The chemical problem at this site on bacterial exodeoxyribonuclease III is one of mixed character: acidic and basic side chains lie among aromatic and aliphatic ones, largely on loops and short helices, and a binder has to accommodate them all. The structures and binding changes described here were predicted by computation, and none was observed experimentally.

The target sequence was: MGDFNIAPLDIDVWDIALFEGKTHVSQPERDAFAAFETAGLVDSVRTRGIAGYTYWDYQQLRFPRNEGMRIDFILGSKSFDDLVTDAKIHREERKGDGPSDHVPVTVDLDLATEDDDDRPMFL

The starting binder, a 94-residue minibinder, was: SLALLLKYKKKYLKASKPFLDYVENSKDIDPEIKEDLKEYTKFGMEDAKGASPKELLRLLKIMVHNAIQYLPVGDKAEYAEGFAEIIEEIKANQ

The predicted pose of the binder on its target:
Amino acid sequence: MGDFNIAPLDIDVWDIALFEGKTHVSQPERDAFAAFETAGLVDSVRTRGIAGYTYWDYQQLRFPRNEGMRIDFILGSKSFDDLVTDAKIHREERKGDGPSDHVPVTVDLDLATEDDDDRPMFL
Amino acid sequence: SLALLLKYKKKYLKASKPFLDYVENSKDIDPEIKEDLKEYTKFGMEDAKGASPKELLRLLKIMVHNAIQYLPVGDKAEYAEGFAEIIEEIKANQ
């Protein structure tokens, strides 16, 4: 759903000890993120076993050293997650000339039953 | 001490070489991930040459995370534990 600037789990940063006292990993920020999951939203990428970071700072050779953070997510309802057939963190987009310091996070949806469902397609 | 630091740098390198060989030869790692894991491992091995004790601990933690994040489920524990044991040994000798 967007960039929360929150790394919900210790595995979501390259060295949790370096983030002590930082807002990315503070308990209030992590509690705020957890509230979405308590309300029933699903992290469609993590639940499929897709791991890794979504952000590497430009400086200090963070990307070649894999010193990143996972701070970008797709959180959706259970019914949205049921349509997801695949998920990907597009790490290759961090390479080349002038990349963003964040990479795209995507899901693929199974819309094979494109009947008269009133629900808008989310793409 | 310097002798202990050199000992742990050697352990880091001896754990990193089999990890690199595994990544190179694995057919179960996503090809895009495979190339990045090789690069990450090579960077860490180079960074270890001049690492302080604190920096070496950071390099070890990065390798634990890389194993957990990117290796197939059946292989994560073996390689992550290899680096984590060195971390625990260093902490026990502080």
């Amino acid at each position: 759903m967007g960039d929360f600037n929150i790394a919900p789990l210790d595995i979501d940063v390259w060295d949790i000890a370096l983030f002590e006292g930082k807002t990315h990993v503070s308990q209030p920020e992590r509690d705020a993120f957890a509230a979405f999951e308590t309300a029933g939203l699903v992290d469609s990428v993590r639940t499929r076993g897709i791991a890794g970071y979504t952000y590497w700072d430009y400086q200090q050779l963070r990307f070649p050293r894999n010193e990143g953070m996972r701070i970008d997510f797709i959180l959706g309802s259970k019914s949205f997650d049921d349509l997801v057939t695949d998920a990907k963190i597009h790490r290759e987009e961090r390479k080349g000339d002038g990349p963003s310091d964040h990479v795209p996070v995507t899901v693929d949806l199974d819309l094979a039953t494109e009947d008269d469902d009133d629900r808008p397609m989310f793409l | 001490s310097l002798a202990l630091l050199l000992k742990y740098k050697k352990k880091y390198l001896k754990a990193s070489k089999p990890f690199l060989d595994y990544v190179e030869n694995s057919k179960d790692i996503d090809p895009e991930i495979k190339e990045d894991l090789k690069e990450y491992t090579k960077f860490g091995m180079e960074d270890a040459k001049g690492a302080s004790p604190k920096e070496l601990l950071r390099l070890l933690k990065i390798m634990v995370h890389n194993a957990i994040q990117y290796l197939p489920v059946g292989d994560k524990a073996e390689y992550a534990e290899g680096f984590a044991e060195i971390i625990e040994e260093i902490k026990a000798n502080q």

In the starting model, the binder's second helix ran past target P64, R65 and R91, while its third lay against target I11, W14 and the stretch from A51 to Y53. Each mutant was made from the running best and compared with it.

It was through E32W that the binder was first modified, and its predicted affinity held about steady. Binder E32, on the second helix, had formed a salt bridge with target K88 while lying against the like-charged E92. Tryptophan only grazed E92 and K95. Losing an attraction and a repulsion together may have evened out, and the change was not kept.

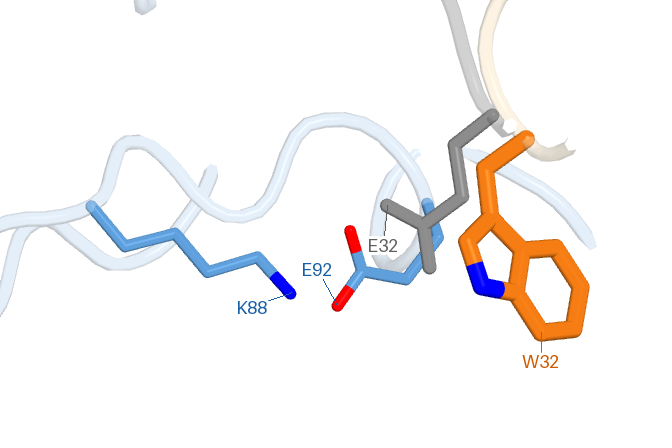
E32W near target K88 and E92, with the old side chain gray, the new one orange and target residues blue, as in all the close-ups. Each close-up shows one of several predicted models, with close polar atoms joined by dashes; some don't hold up in repeat predictions, and the text doesn't count them.

With D47Q and R58I introduced, the computed affinity fell. Binder D47 had paired with target R65, and binder R58 had rested on target L18. The mutant could not be placed reliably, so its new contacts were unknown, and the loss could not be assigned to either change.

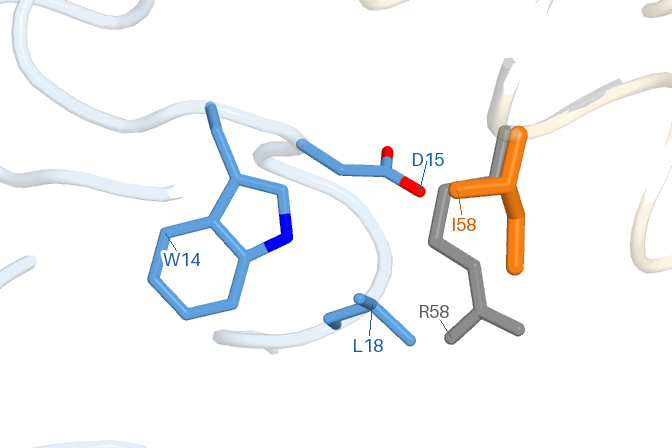
R58I beside target W14, D15 and L18, with the mutant laid onto the earlier pose.

K17R, according to the model, left the binder holding the target about as tightly as before. Neither lysine nor arginine at this first-helix position made a lasting contact with the target, and the charge was conserved. The starting design remained the running best.

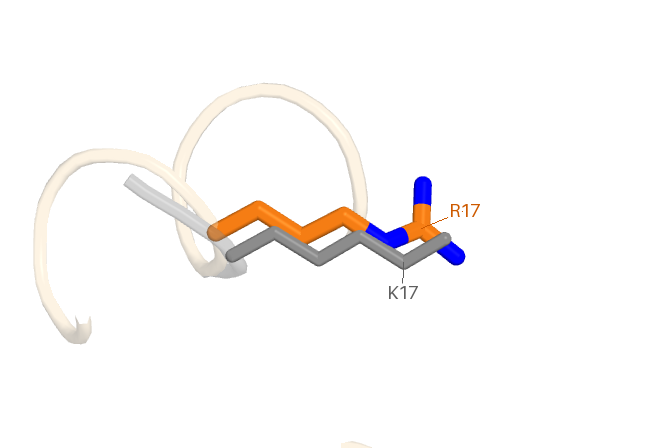
K17R, with no target residue close enough to be drawn.

The sequence containing D47V and I68V was predicted to bind more loosely. Valine could not replace the salt bridge from binder D47 to target R65, and at 68 it shortened a side chain that had touched target I11. No dependable pose emerged. Position 47 had now lost its charge in two weaker mutants, although never on its own.

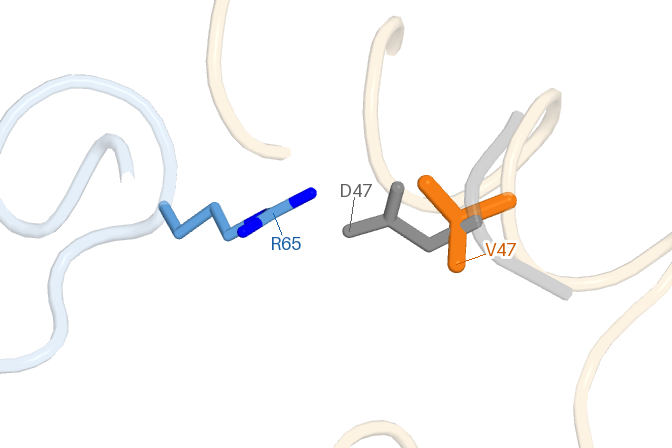
D47V beside target R65, with the mutant laid onto the earlier pose.

When D36S and K61I were introduced, what the model gave was looser binding. Binder D36 had bridged target R91 and K95, and binder K61 had paired with target D15. Removing charged partners from both helices was a plausible cause, but the pose was uncertain and the two effects could not be separated.

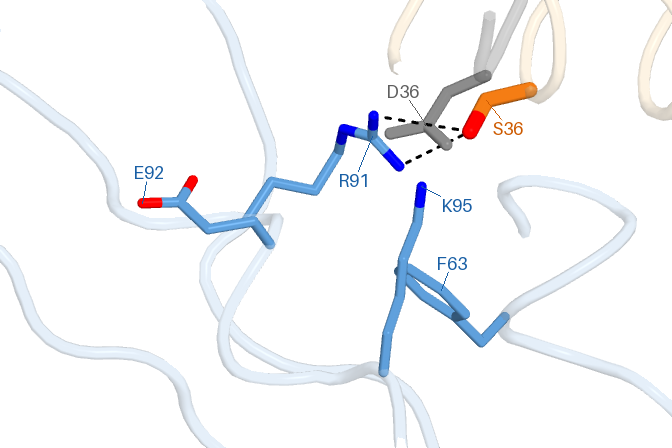
D36S among target F63, R91, E92 and K95.

Following I62V, predicted binding was essentially unaltered. Binder I62 had leaned on target W14 and E67, whereas the shorter valine reached only E67. The contact with W14 from this position therefore seemed dispensable, or was offset by small adjustments nearby, including a hydrogen bond from binder Q69 to the backbone of target G52. Isoleucine stayed.

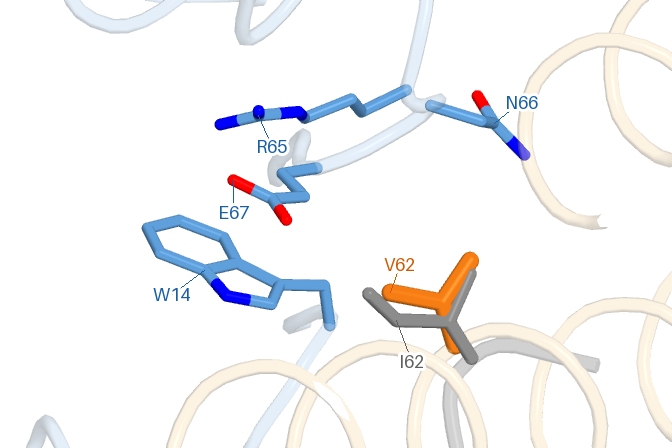
I62V with target W14, R65, N66 and E67.

The binder was next modified through I33Y and K61H, and its modelled affinity stayed about level. Tyrosine lay against target R91 much as isoleucine had, while histidine gave up the salt bridge to target D15 and found no steady replacement. That bridge was apparently not essential here, unless the tyrosine compensated. Neither change was carried forward.

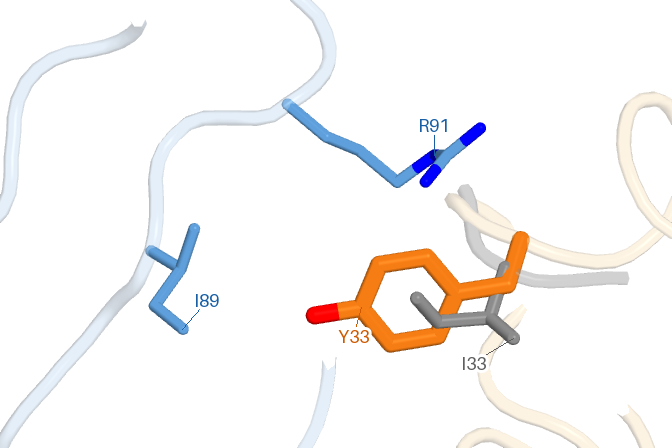
I33Y beside target I89 and R91.

With Y40W introduced, the predicted affinity rose sharply. Binder Y40 had lain against target P64, R65 and N66, hydrogen bonding to N66 and R91. Tryptophan kept P64 and N66, pressed against R91 and made a hydrogen bond to the backbone of target F63. Binder F43 also gained contact with target L61. The broader indole probably filled this spot better while directing its NH at a main-chain carbonyl. This mutant became the running best.

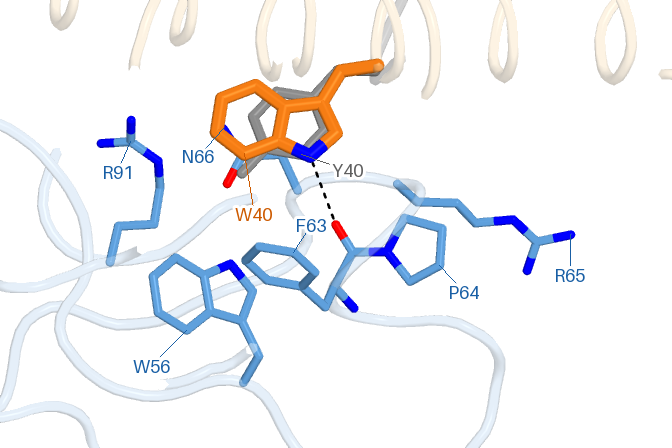
Y40W among target W56, F63, P64, R65, N66 and R91.

Together, I68T and Q69L left the binder gripping the target more tightly in the model. Binder Q69 had hydrogen bonded to target Y53 and the G52 backbone. Leucine gave up those bonds and nestled against I11, A51, G52 and Y53, while threonine at 68 made firmer contact with target I11 than isoleucine had. This largely nonpolar patch may prefer a hydrocarbon to an amide, though neither change was tested alone. Both were carried forward.

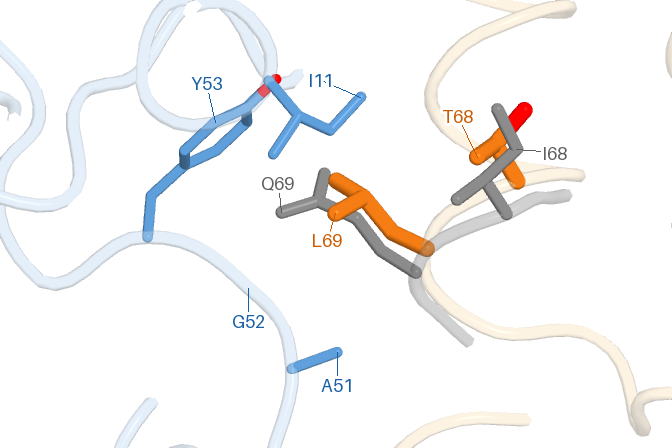
Q69L and I68T against target I11, A51, G52 and Y53.

The sequence containing K61A bound more loosely in the prediction. Binder K61 had lain along target D15 and formed a salt bridge with it, whereas alanine scarcely reached W14 or D15. Binder H65 also lost its hydrogen bond to target Y53. Since histidine had been tolerated in an earlier pair, the cost may have come from losing a sizeable polar side chain as much as from losing the bridge.

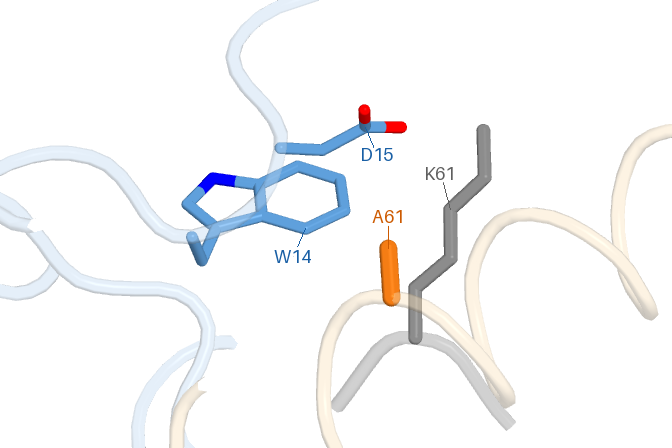
K61A beside target W14 and D15.

On introducing R58Y and L69T, we saw much looser computed binding. Binder R58 had only brushed target E67 in the running best, while L69 had covered the patch from I11 to Y53. The model found no trustworthy arrangement for the mutant. A smaller, more polar threonine might have covered that patch poorly, but the loss of arginine could equally have been responsible.

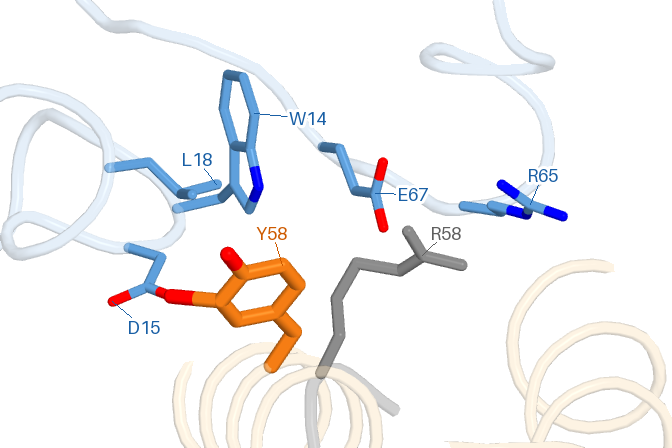
R58Y near target W14, D15, L18, R65 and E67.

Following I33D, predicted binding was enhanced. Isoleucine had simply rested against target R91. Aspartate formed a salt bridge with it, and the backbone of binder E32 gained a hydrogen bond to the same arginine. A carboxylate evidently offered this basic residue something that isoleucine and tyrosine had not. The mutant became the running best, now carrying D33, W40, T68 and L69.

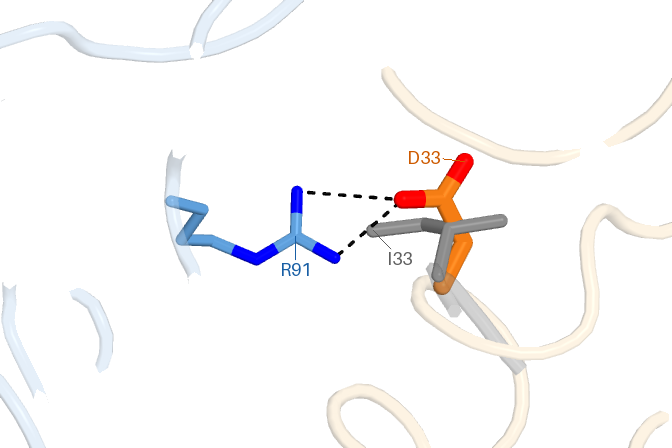
I33D beside target R91.

K61L and I62M were the next changes to the binder, and its computed affinity fell steeply. Leucine lost the lysine's hold on target D15, and methionine kept target W14 but exchanged E67 for N66. The backbone bond from binder E32 to target R91 also disappeared. Every mutant with a nonpolar residue at 61 had fared worse, although the methionine could have contributed here.

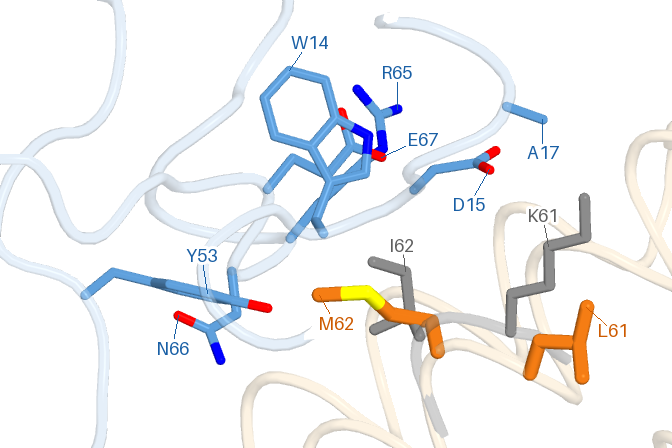
I62M and K61L near target W14, D15, A17, Y53, R65, N66 and E67.

With D36E introduced, the modelled affinity dropped a long way. Glutamate retained the salt bridges to target R91 and K95, so the damage appeared to lie elsewhere: binder W40 lost both its bond to the target F63 backbone and its contact with P64, and binder E32 lost its backbone bond to R91. Accommodating one extra methylene probably displaced these neighbours along the helix.

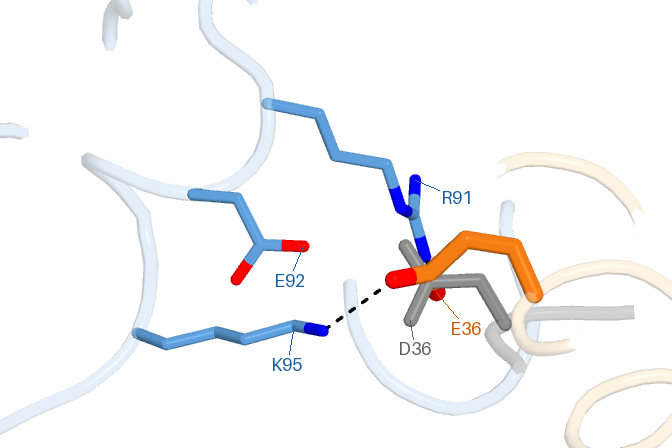
D36E with target R91, E92 and K95.

W40L was predicted to leave the binder less tightly bound. Tryptophan had touched target F63, P64, N66 and R91, whereas leucine touched only P64 and R65, and the binder adopted a different pose. Leucine has neither a broad ring nor a hydrogen-bond donor, which suggested that hydrophobicity alone was insufficient here.

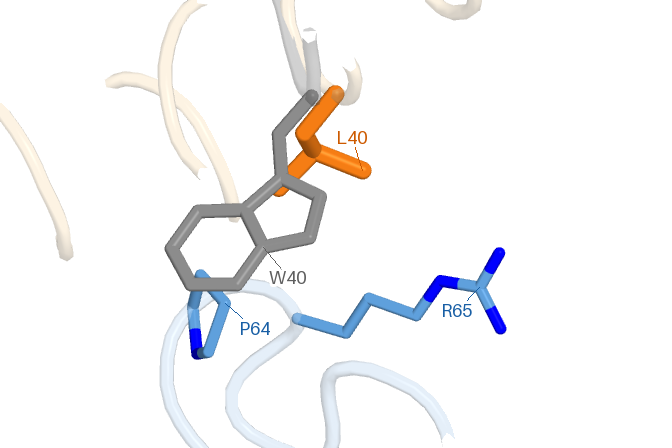
W40L beside target P64 and R65, with the old binder laid onto the new pose.

The sequence containing D36I bound far more loosely in the calculation and could not be positioned with any certainty. Isoleucine had no charge to offer target R91 and K95 in place of the aspartate's. Taken with the serine and glutamate mutants, this implied that the position needed both a negative charge and a short reach.

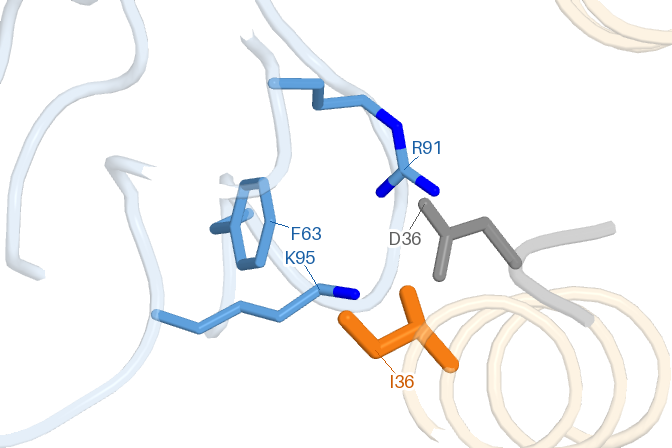
D36I near target F63, R91 and K95.

When we introduced R58M, the prediction was much looser binding, with no reliable pose. In the running best, binder R58 now formed a salt bridge with target E67, despite the nearby positive charge of target R62. Methionine offered length without charge. The isoleucine and tyrosine mutants agreed with a need for arginine, although its shifting contacts between models left the exact reason uncertain.

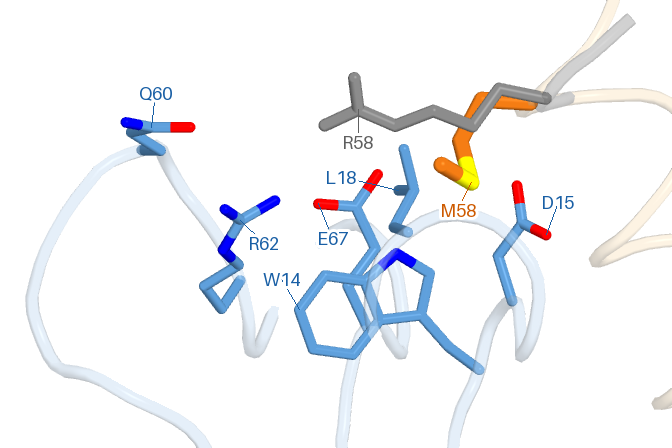
R58M near target W14, D15, L18, R62 and E67, with the mutant laid onto the earlier pose.

Following D47Y, computed binding was greatly reduced. The salt bridge to target R65 was gone, tyrosine found no lasting partner, and the binder sat differently. This single change supported what the glutamine and valine mutants had suggested, that the carboxylate helped hold the second helix in place.

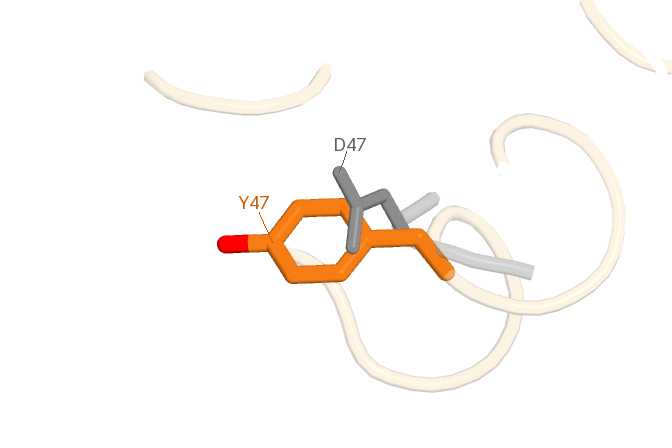
D47Y, with the old binder laid onto the new pose and no target residue close enough to be drawn.

The best design overall thus carried I33D, Y40W, I68T and Q69L. It was predicted to bind far better than the starting design, with a confidently modelled interface.

Its sequence was: SLALLLKYKKKYLKASKPFLDYVENSKDIDPEDKEDLKEWTKFGMEDAKGASPKELLRLLKIMVHNATLYLPVGDKAEYAEGFAEIIEEIKANQ

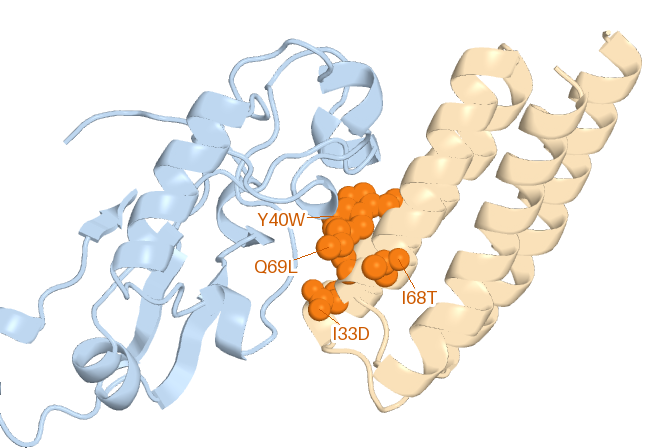
The whole final complex, with the target pale blue, the binder pale orange and the side chains that differ from the start as orange spheres.

On the binder's second helix, the predictions favored tryptophan at 40, against target P64 and bonded to the F63 backbone, flanked by aspartates: D33 for target R91, D36 for R91 and K95, and D47 for R65. On the third helix they favored arginine at 58 near target E67, lysine or perhaps another polar residue at 61 beside target D15, and the pairing of T68 and L69 over target I11 and A51 to Y53. Binder F43, H65, N66 and Y70 also made contact but were never varied, while positions 17, 32 and 62 tolerated the single changes tried. The predictions argued against neutralizing 36, 47 or 58, placing a nonpolar residue at 61, shrinking the ring at 40, or lengthening D36 even with its charge preserved.